# Tuning a minibinder against a PadR regulator

Our target is a transcription regulator PadR N-terminal domain-containing protein from Actinomycetes.

Target sequence: MLGMVEKHGAGMDSQLRKGVLELVVLTLLEREPTYGGALLDHLKGNEELAVSQGTLYPLLARLRKAGYLDISWEPSPSGPPRKIYAVTDSGRAHLHRLTDLWNSFSAAVSALIR

Starting binder: MEKLLEKFESKPVKKLAKVAEEQSKKLGIDDDDGLIAVGYLGKLIEKKGDKEAEKKADEIAKKMENANLKELDELFDEVIELASELER

Folding the sequences together gives this model.
């Protein structure tokens, strides 16, 4: 199909990571609501999860539009108020579903590619 | 981040970047997310040479002048929506 990765390479790796990024982002924000910059720094600290600003911020906007995230403007000790993302009740329900699907899917894939 | 407007040649895109930064500063907030969305839109507009999108960017910039916090946040959402349309 058009748009699928032709061969192995950065394109295939990128699509795989993007496919799970929603799960990762919702997990991190459920554990600790925070601003986009802190989230980006956290992801960059893990080579396998590192993403660009151009990937992360549109995802955050889509999750807000879907109702999975809310924002608030919260005081910062050393600067102006920052936009803090927090997972909504709807987002938590979605996160639980994604987690279950990932556990089942990843187990099936692992059994096949051994 | 404050360098977004230096990366673009389109006058409407430069105006949008400038106003977005100025209005965020005026409101006393740190909205990195919104500024990155503007940069993303600007790159798409210039890559495609889309004059209609340039006009929409100019319209958004005008609305951002004197926008309060809620209005500015909504206008950043419009930036993301326009970028999504261009990707299609």

Every structure and outcome here is computed rather than measured, so take each as an informed guess.

## The loop before helix 3, and helix 5

We begin with D30S/I36E, and predicted binding strength grows. In the binder's loop, S30 gives up aspartate's packing and its salt bridge to target R82, but keeps a backbone hydrogen bond to target P81. On helix 3, E36 still lies against target Y57 but leaves Q53, while binder D31 gains packing against target K83. These contacts don't readily explain the gain. With both mutations, this becomes our best design so far, the incumbent.

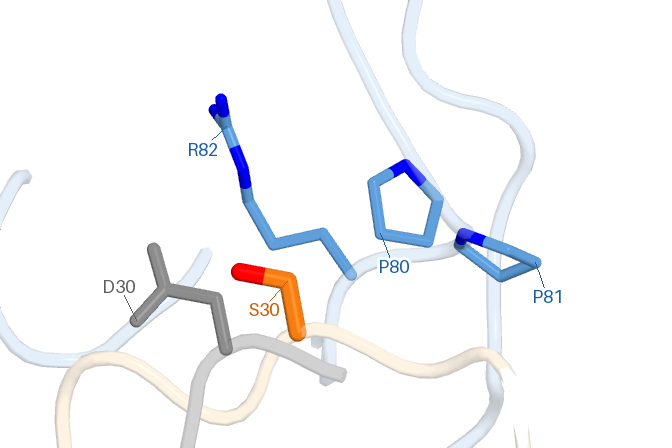
D30S near target P80, P81 and R82, with the old side chain gray, the new one orange and target residues blue. Only one of the repeated predictions is pictured each time, with dashes for its possible hydrogen bonds; the description keeps to bonds found in a majority of the models.

Next, D73K/D77G is likely very detrimental to binding, relative to the incumbent. On helix 5, D73 forms salt bridges with target R64 and K83, while D77 only grazes the target. The variant cannot be placed reliably. Lysine may be repelled by those positive charges, and glycine may loosen the helix.

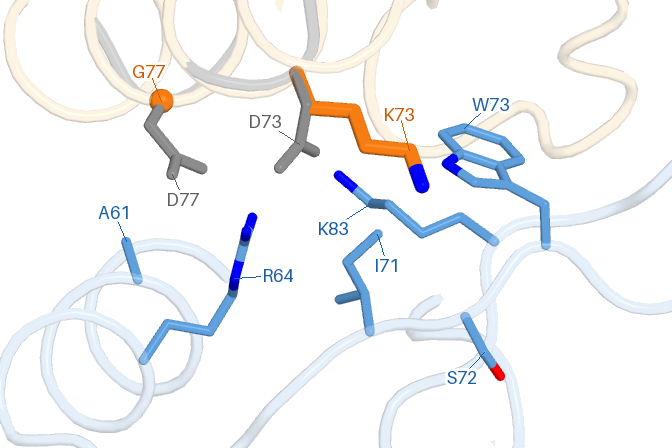
D73K/D77G, overlaid on the earlier pose, near target A61, R64, W73 and K83.

Now take S30D/D73R. The predicted verdict is a badly impaired binder, with no dependable pose. Aspartate at binder position 30 was tolerated at the start, so suspicion falls on arginine, another positive charge facing target R64 and K83.

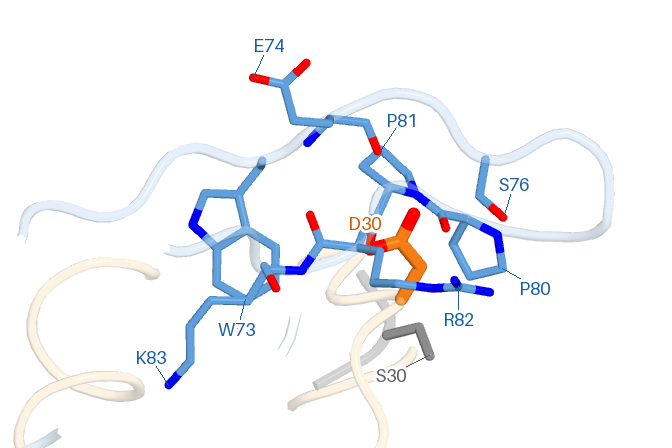
S30D, overlaid on the earlier pose, near target P80, P81 and R82.

Once D31S/D77F is made, the binder is expected to grip more loosely than the incumbent. F77 settles against target A61, but S31 loses aspartate's salt bridge to target K83 and its packing with W73 and K83. Binder D33 also sheds contacts with target G36, G37 and Y57. These losses seem to outweigh new contacts by binder S30 and E36.

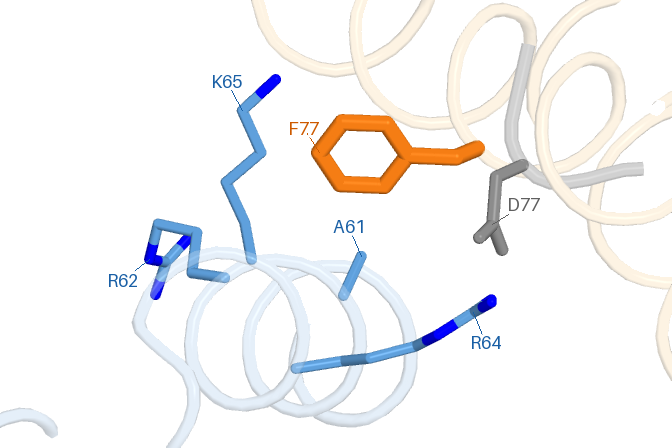
D77F near target A61, R62, R64 and K65.

Here we examine L69A/E81L, and predicted binding is diminished. On helix 5, L69 rests against target W73 and E81 pairs with target K65. The variant's placement is uncertain, but shortening one side chain and neutralizing the other plausibly costs both contacts.

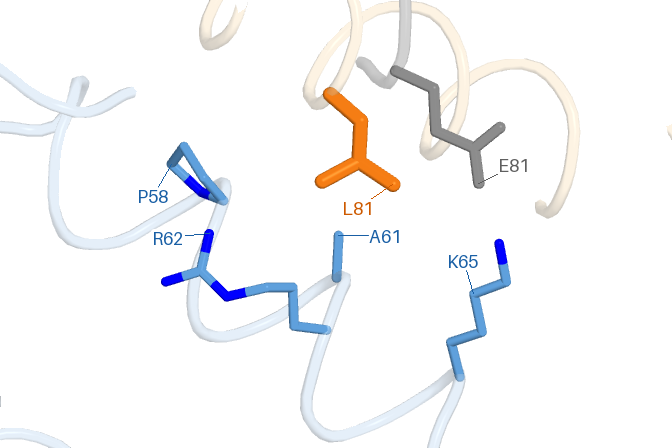
E81L near target P58, A61, R62 and K65.

## Helix 3 and the patch around target W73

For Y40R/L69F, modelled binding strength shrinks sharply. In the incumbent, Y40 on helix 3 sits against target G54, and L69 against target W73. Phenylalanine might crowd that tryptophan, but with two mutations and no trustworthy pose, we cannot assign blame. We still carry only D30S/I36E.

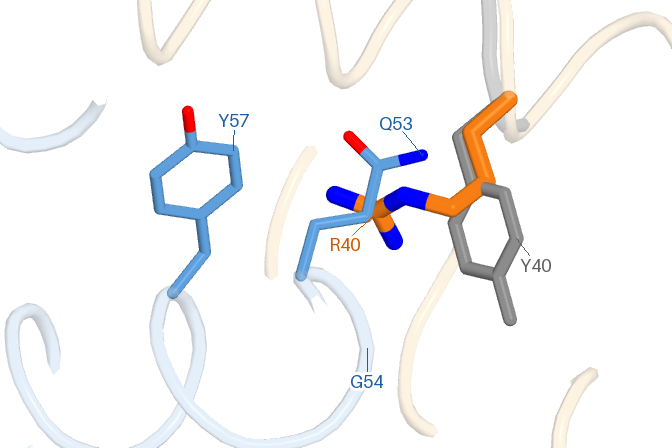
Y40R, overlaid on the earlier pose, near target Q53, G54 and Y57.

The next step, D33E/D73I, is likely beneficial for binding. Near the start of helix 3, E33 keeps aspartate's hydrogen bonds to the backbone of target G36 and G37. It loses one to Y57 but, being a carbon longer, reaches target K83 for a salt bridge. Meanwhile, I73 trades the salt bridges to target R64 and K83 for packing against I71 and W73.

The mutations may be complementary, with one taking over the pairing with lysine as the other covers a nonpolar patch. Both enter the incumbent.

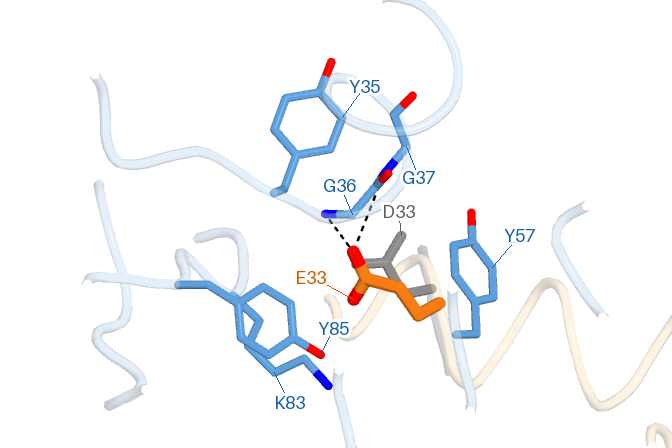
D33E near target G36, G37, Y57, K83 and Y85.

With D31M/E33S made, we expect a far looser grip than the incumbent's. Binder D31 and E33 both form salt bridges with target K83, and neither replacement is charged. No convincing pose emerges, perhaps because that lysine loses both partners.

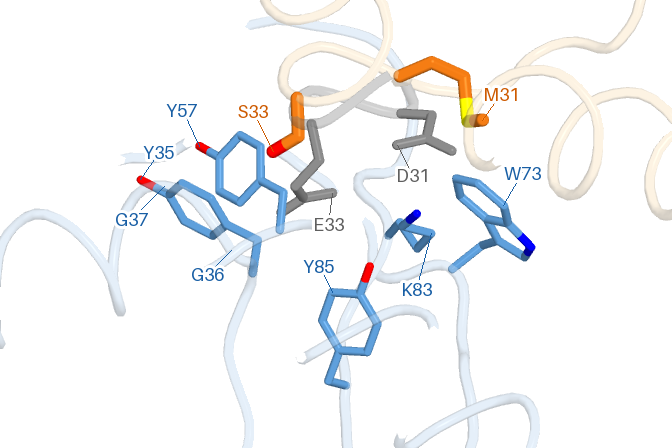
D31M/E33S, overlaid on the earlier pose, near target G36, Y57, W73 and K83.

Here we try D32E/E36T, and predicted binding is essentially unaffected. On helix 3, position 32 exchanges its salt bridge to target R82 for a glancing contact with Y35. Position 36 loses a hydrogen bond to target Y57 and just brushes Q53. Neither lost contact appears decisive, and the incumbent stays.

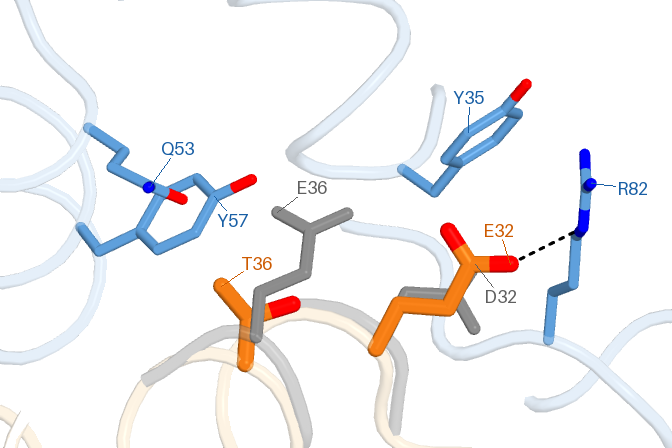
D32E/E36T near target Y35, Q53, Y57 and R82.

For G28F/I73Y, computed binding strength falls steeply. The loop's G28 skims target P80 and P81, while binder I73 fits against target I71 and W73. The variant has no reliable placement. The rings may be too bulky, or the loop may need glycine's flexibility.

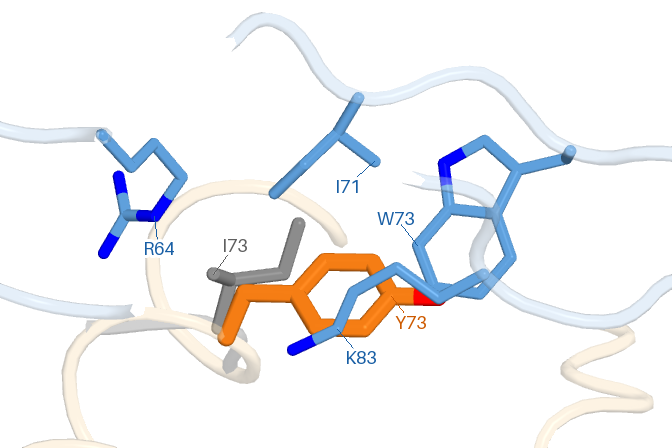
I73Y, overlaid on the earlier pose, near target R64, I71, W73 and K83.

Relative to the incumbent, I29V/Y40R is likely to benefit binding. The smaller V29 keeps the loop against target W73. R40 only brushes target Q53, G54 and Y57, whereas tyrosine packed against Q53. Elsewhere, target R64 gains packing from binder I73 and a salt bridge from binder E74, while binder E36 trades its hydrogen bond to target Y57 for packing against Q53.

The benefit may therefore be indirect, and both mutations are kept. Y40R also appeared alongside L69F, which now looks the likelier cause of that setback, although the surrounding design has changed.

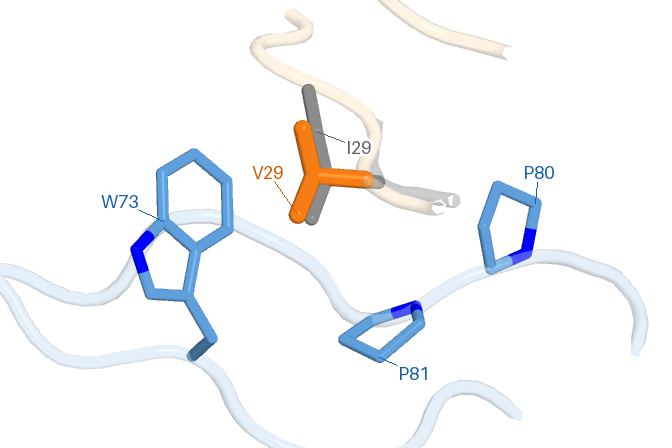
I29V near target W73, P80 and P81.

## Helix 3 and the rest of the fold

Consider E9K/A37G. The predicted verdict is an equivalent binder. Neither position, one in a loop and one on helix 3, holds a steady contact with the target before or after, and we keep the incumbent.

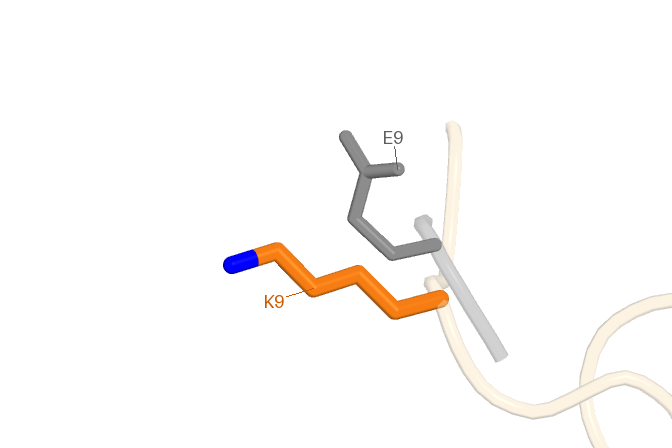
E9K, with no target residue close enough to draw.

Once L5P/D32E is made, the modelled grip is about as tight as the incumbent's. Position 5 on helix 1 stays off the interface, and E32 preserves the salt bridge to target R82. Proline often disrupts helices, but may be tolerated this near the chain's start. Neither mutation is kept.

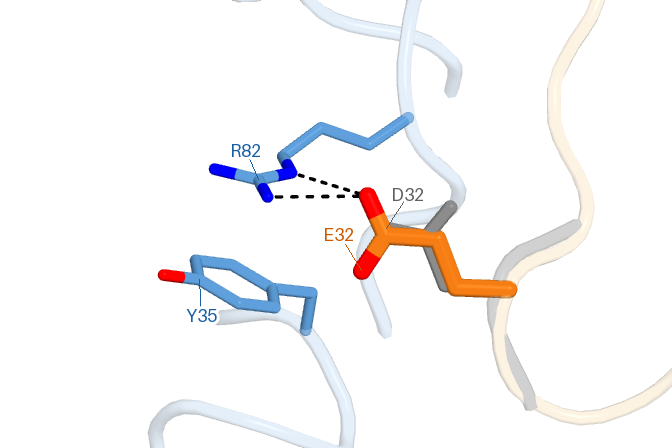
D32E near target Y35 and R82.

Here we examine D32E/G49K, which leaves predicted binding about the same. E32 adds packing to its salt bridge with target R82, and loop position 49 makes no lasting contact either way. Either acid seems to serve at binder position 32, and the incumbent is unchanged.

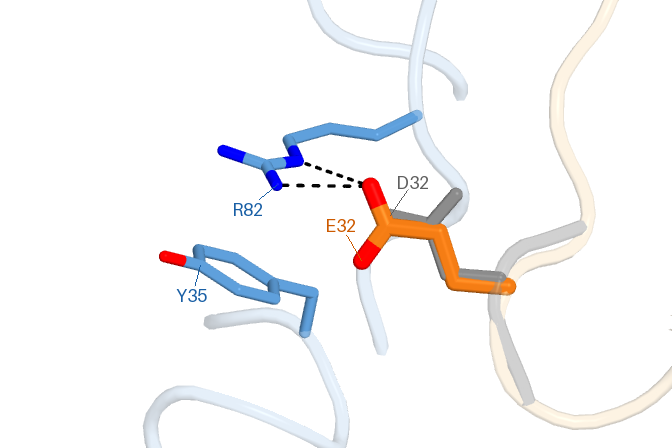
D32E beside target Y35 and R82.

For E33F/I80T, predicted binding strength shrinks drastically. Binder E33 hydrogen-bonds to the backbone of target G36, nestles against G36, Y57 and Y85, and pairs with K83. On helix 5, I80 covers target Y57 and P58. The variant finds no credible pose, so we can only infer why. Phenylalanine cannot supply the acid's polar bonds, and threonine offers less nonpolar surface than isoleucine.

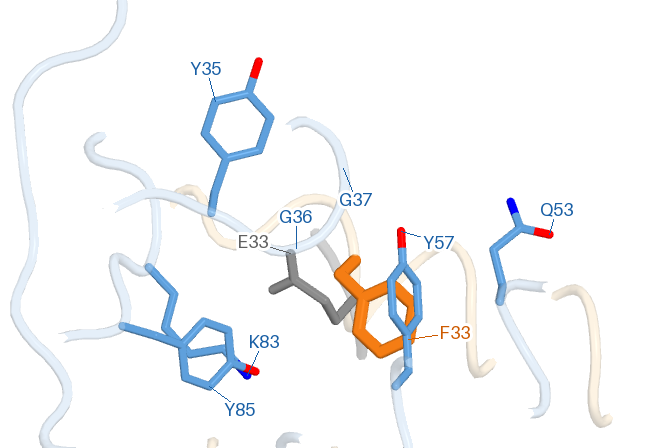
E33F, overlaid on the earlier pose, near target G36, G37, Y57, K83 and Y85.

Q23R/A37G is likely neutral for binding, relative to the incumbent. Neither binder position 23 on helix 2 nor position 37 steadily engages the target, before or after. Binder I73 gains a contact with target I71, and binder S30 loses a backbone hydrogen bond to target K83. The incumbent stands.

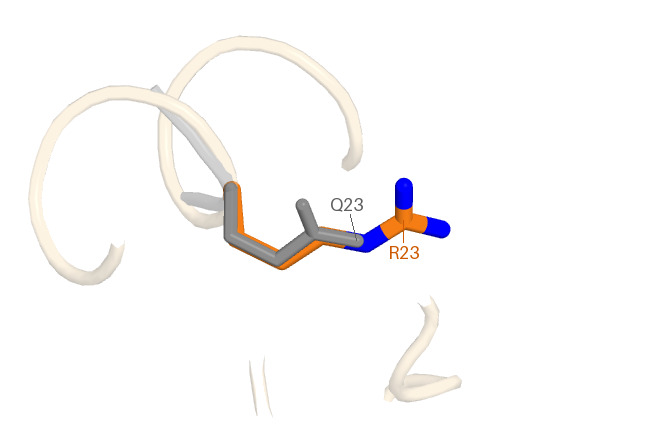
Q23R, with no target residue close enough to draw.

## The whole interface

Our best design carries I29V/D30S/D33E/I36E/Y40R/D73I. It is predicted to bind far better than the starting binder, and its interface is modelled with confidence.

Final binder: MEKLLEKFESKPVKKLAKVAEEQSKKLGVSDDEGLEAVGRLGKLIEKKGDKEAEKKADEIAKKMENANLKELIELFDEVIELASELER

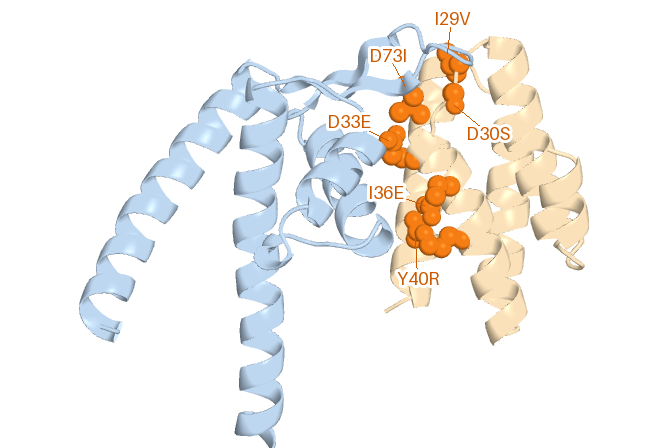
The whole final complex, with the target pale blue, the binder pale orange and side chains that differ from the start as orange spheres.

So what does this target want? Every step changes two residues, so lessons about single positions are inferences. The predictions favor acids facing the target's basic residues, above all binder D31 and E33 around target K83, with E33 also reaching the backbone of target G36. Binder E74 and D77 pair with target R64, and either acid at position 32 can meet target R82.

They also favor moderately sized aliphatic side chains, with binder V29, L69 and I73 gathered on target W73, and binder I80 on target Y57 and P58. A small serine at position 30 suits a loop that hydrogen-bonds through its backbone, while position 36 seems to accept either glutamate or threonine.

The predictions disfavor variants that strip the acids from binder positions 31 and 33, put a positive charge at 73, bring aromatic rings to 69 or 73, or shrink the nonpolar side chains at 69 and 80.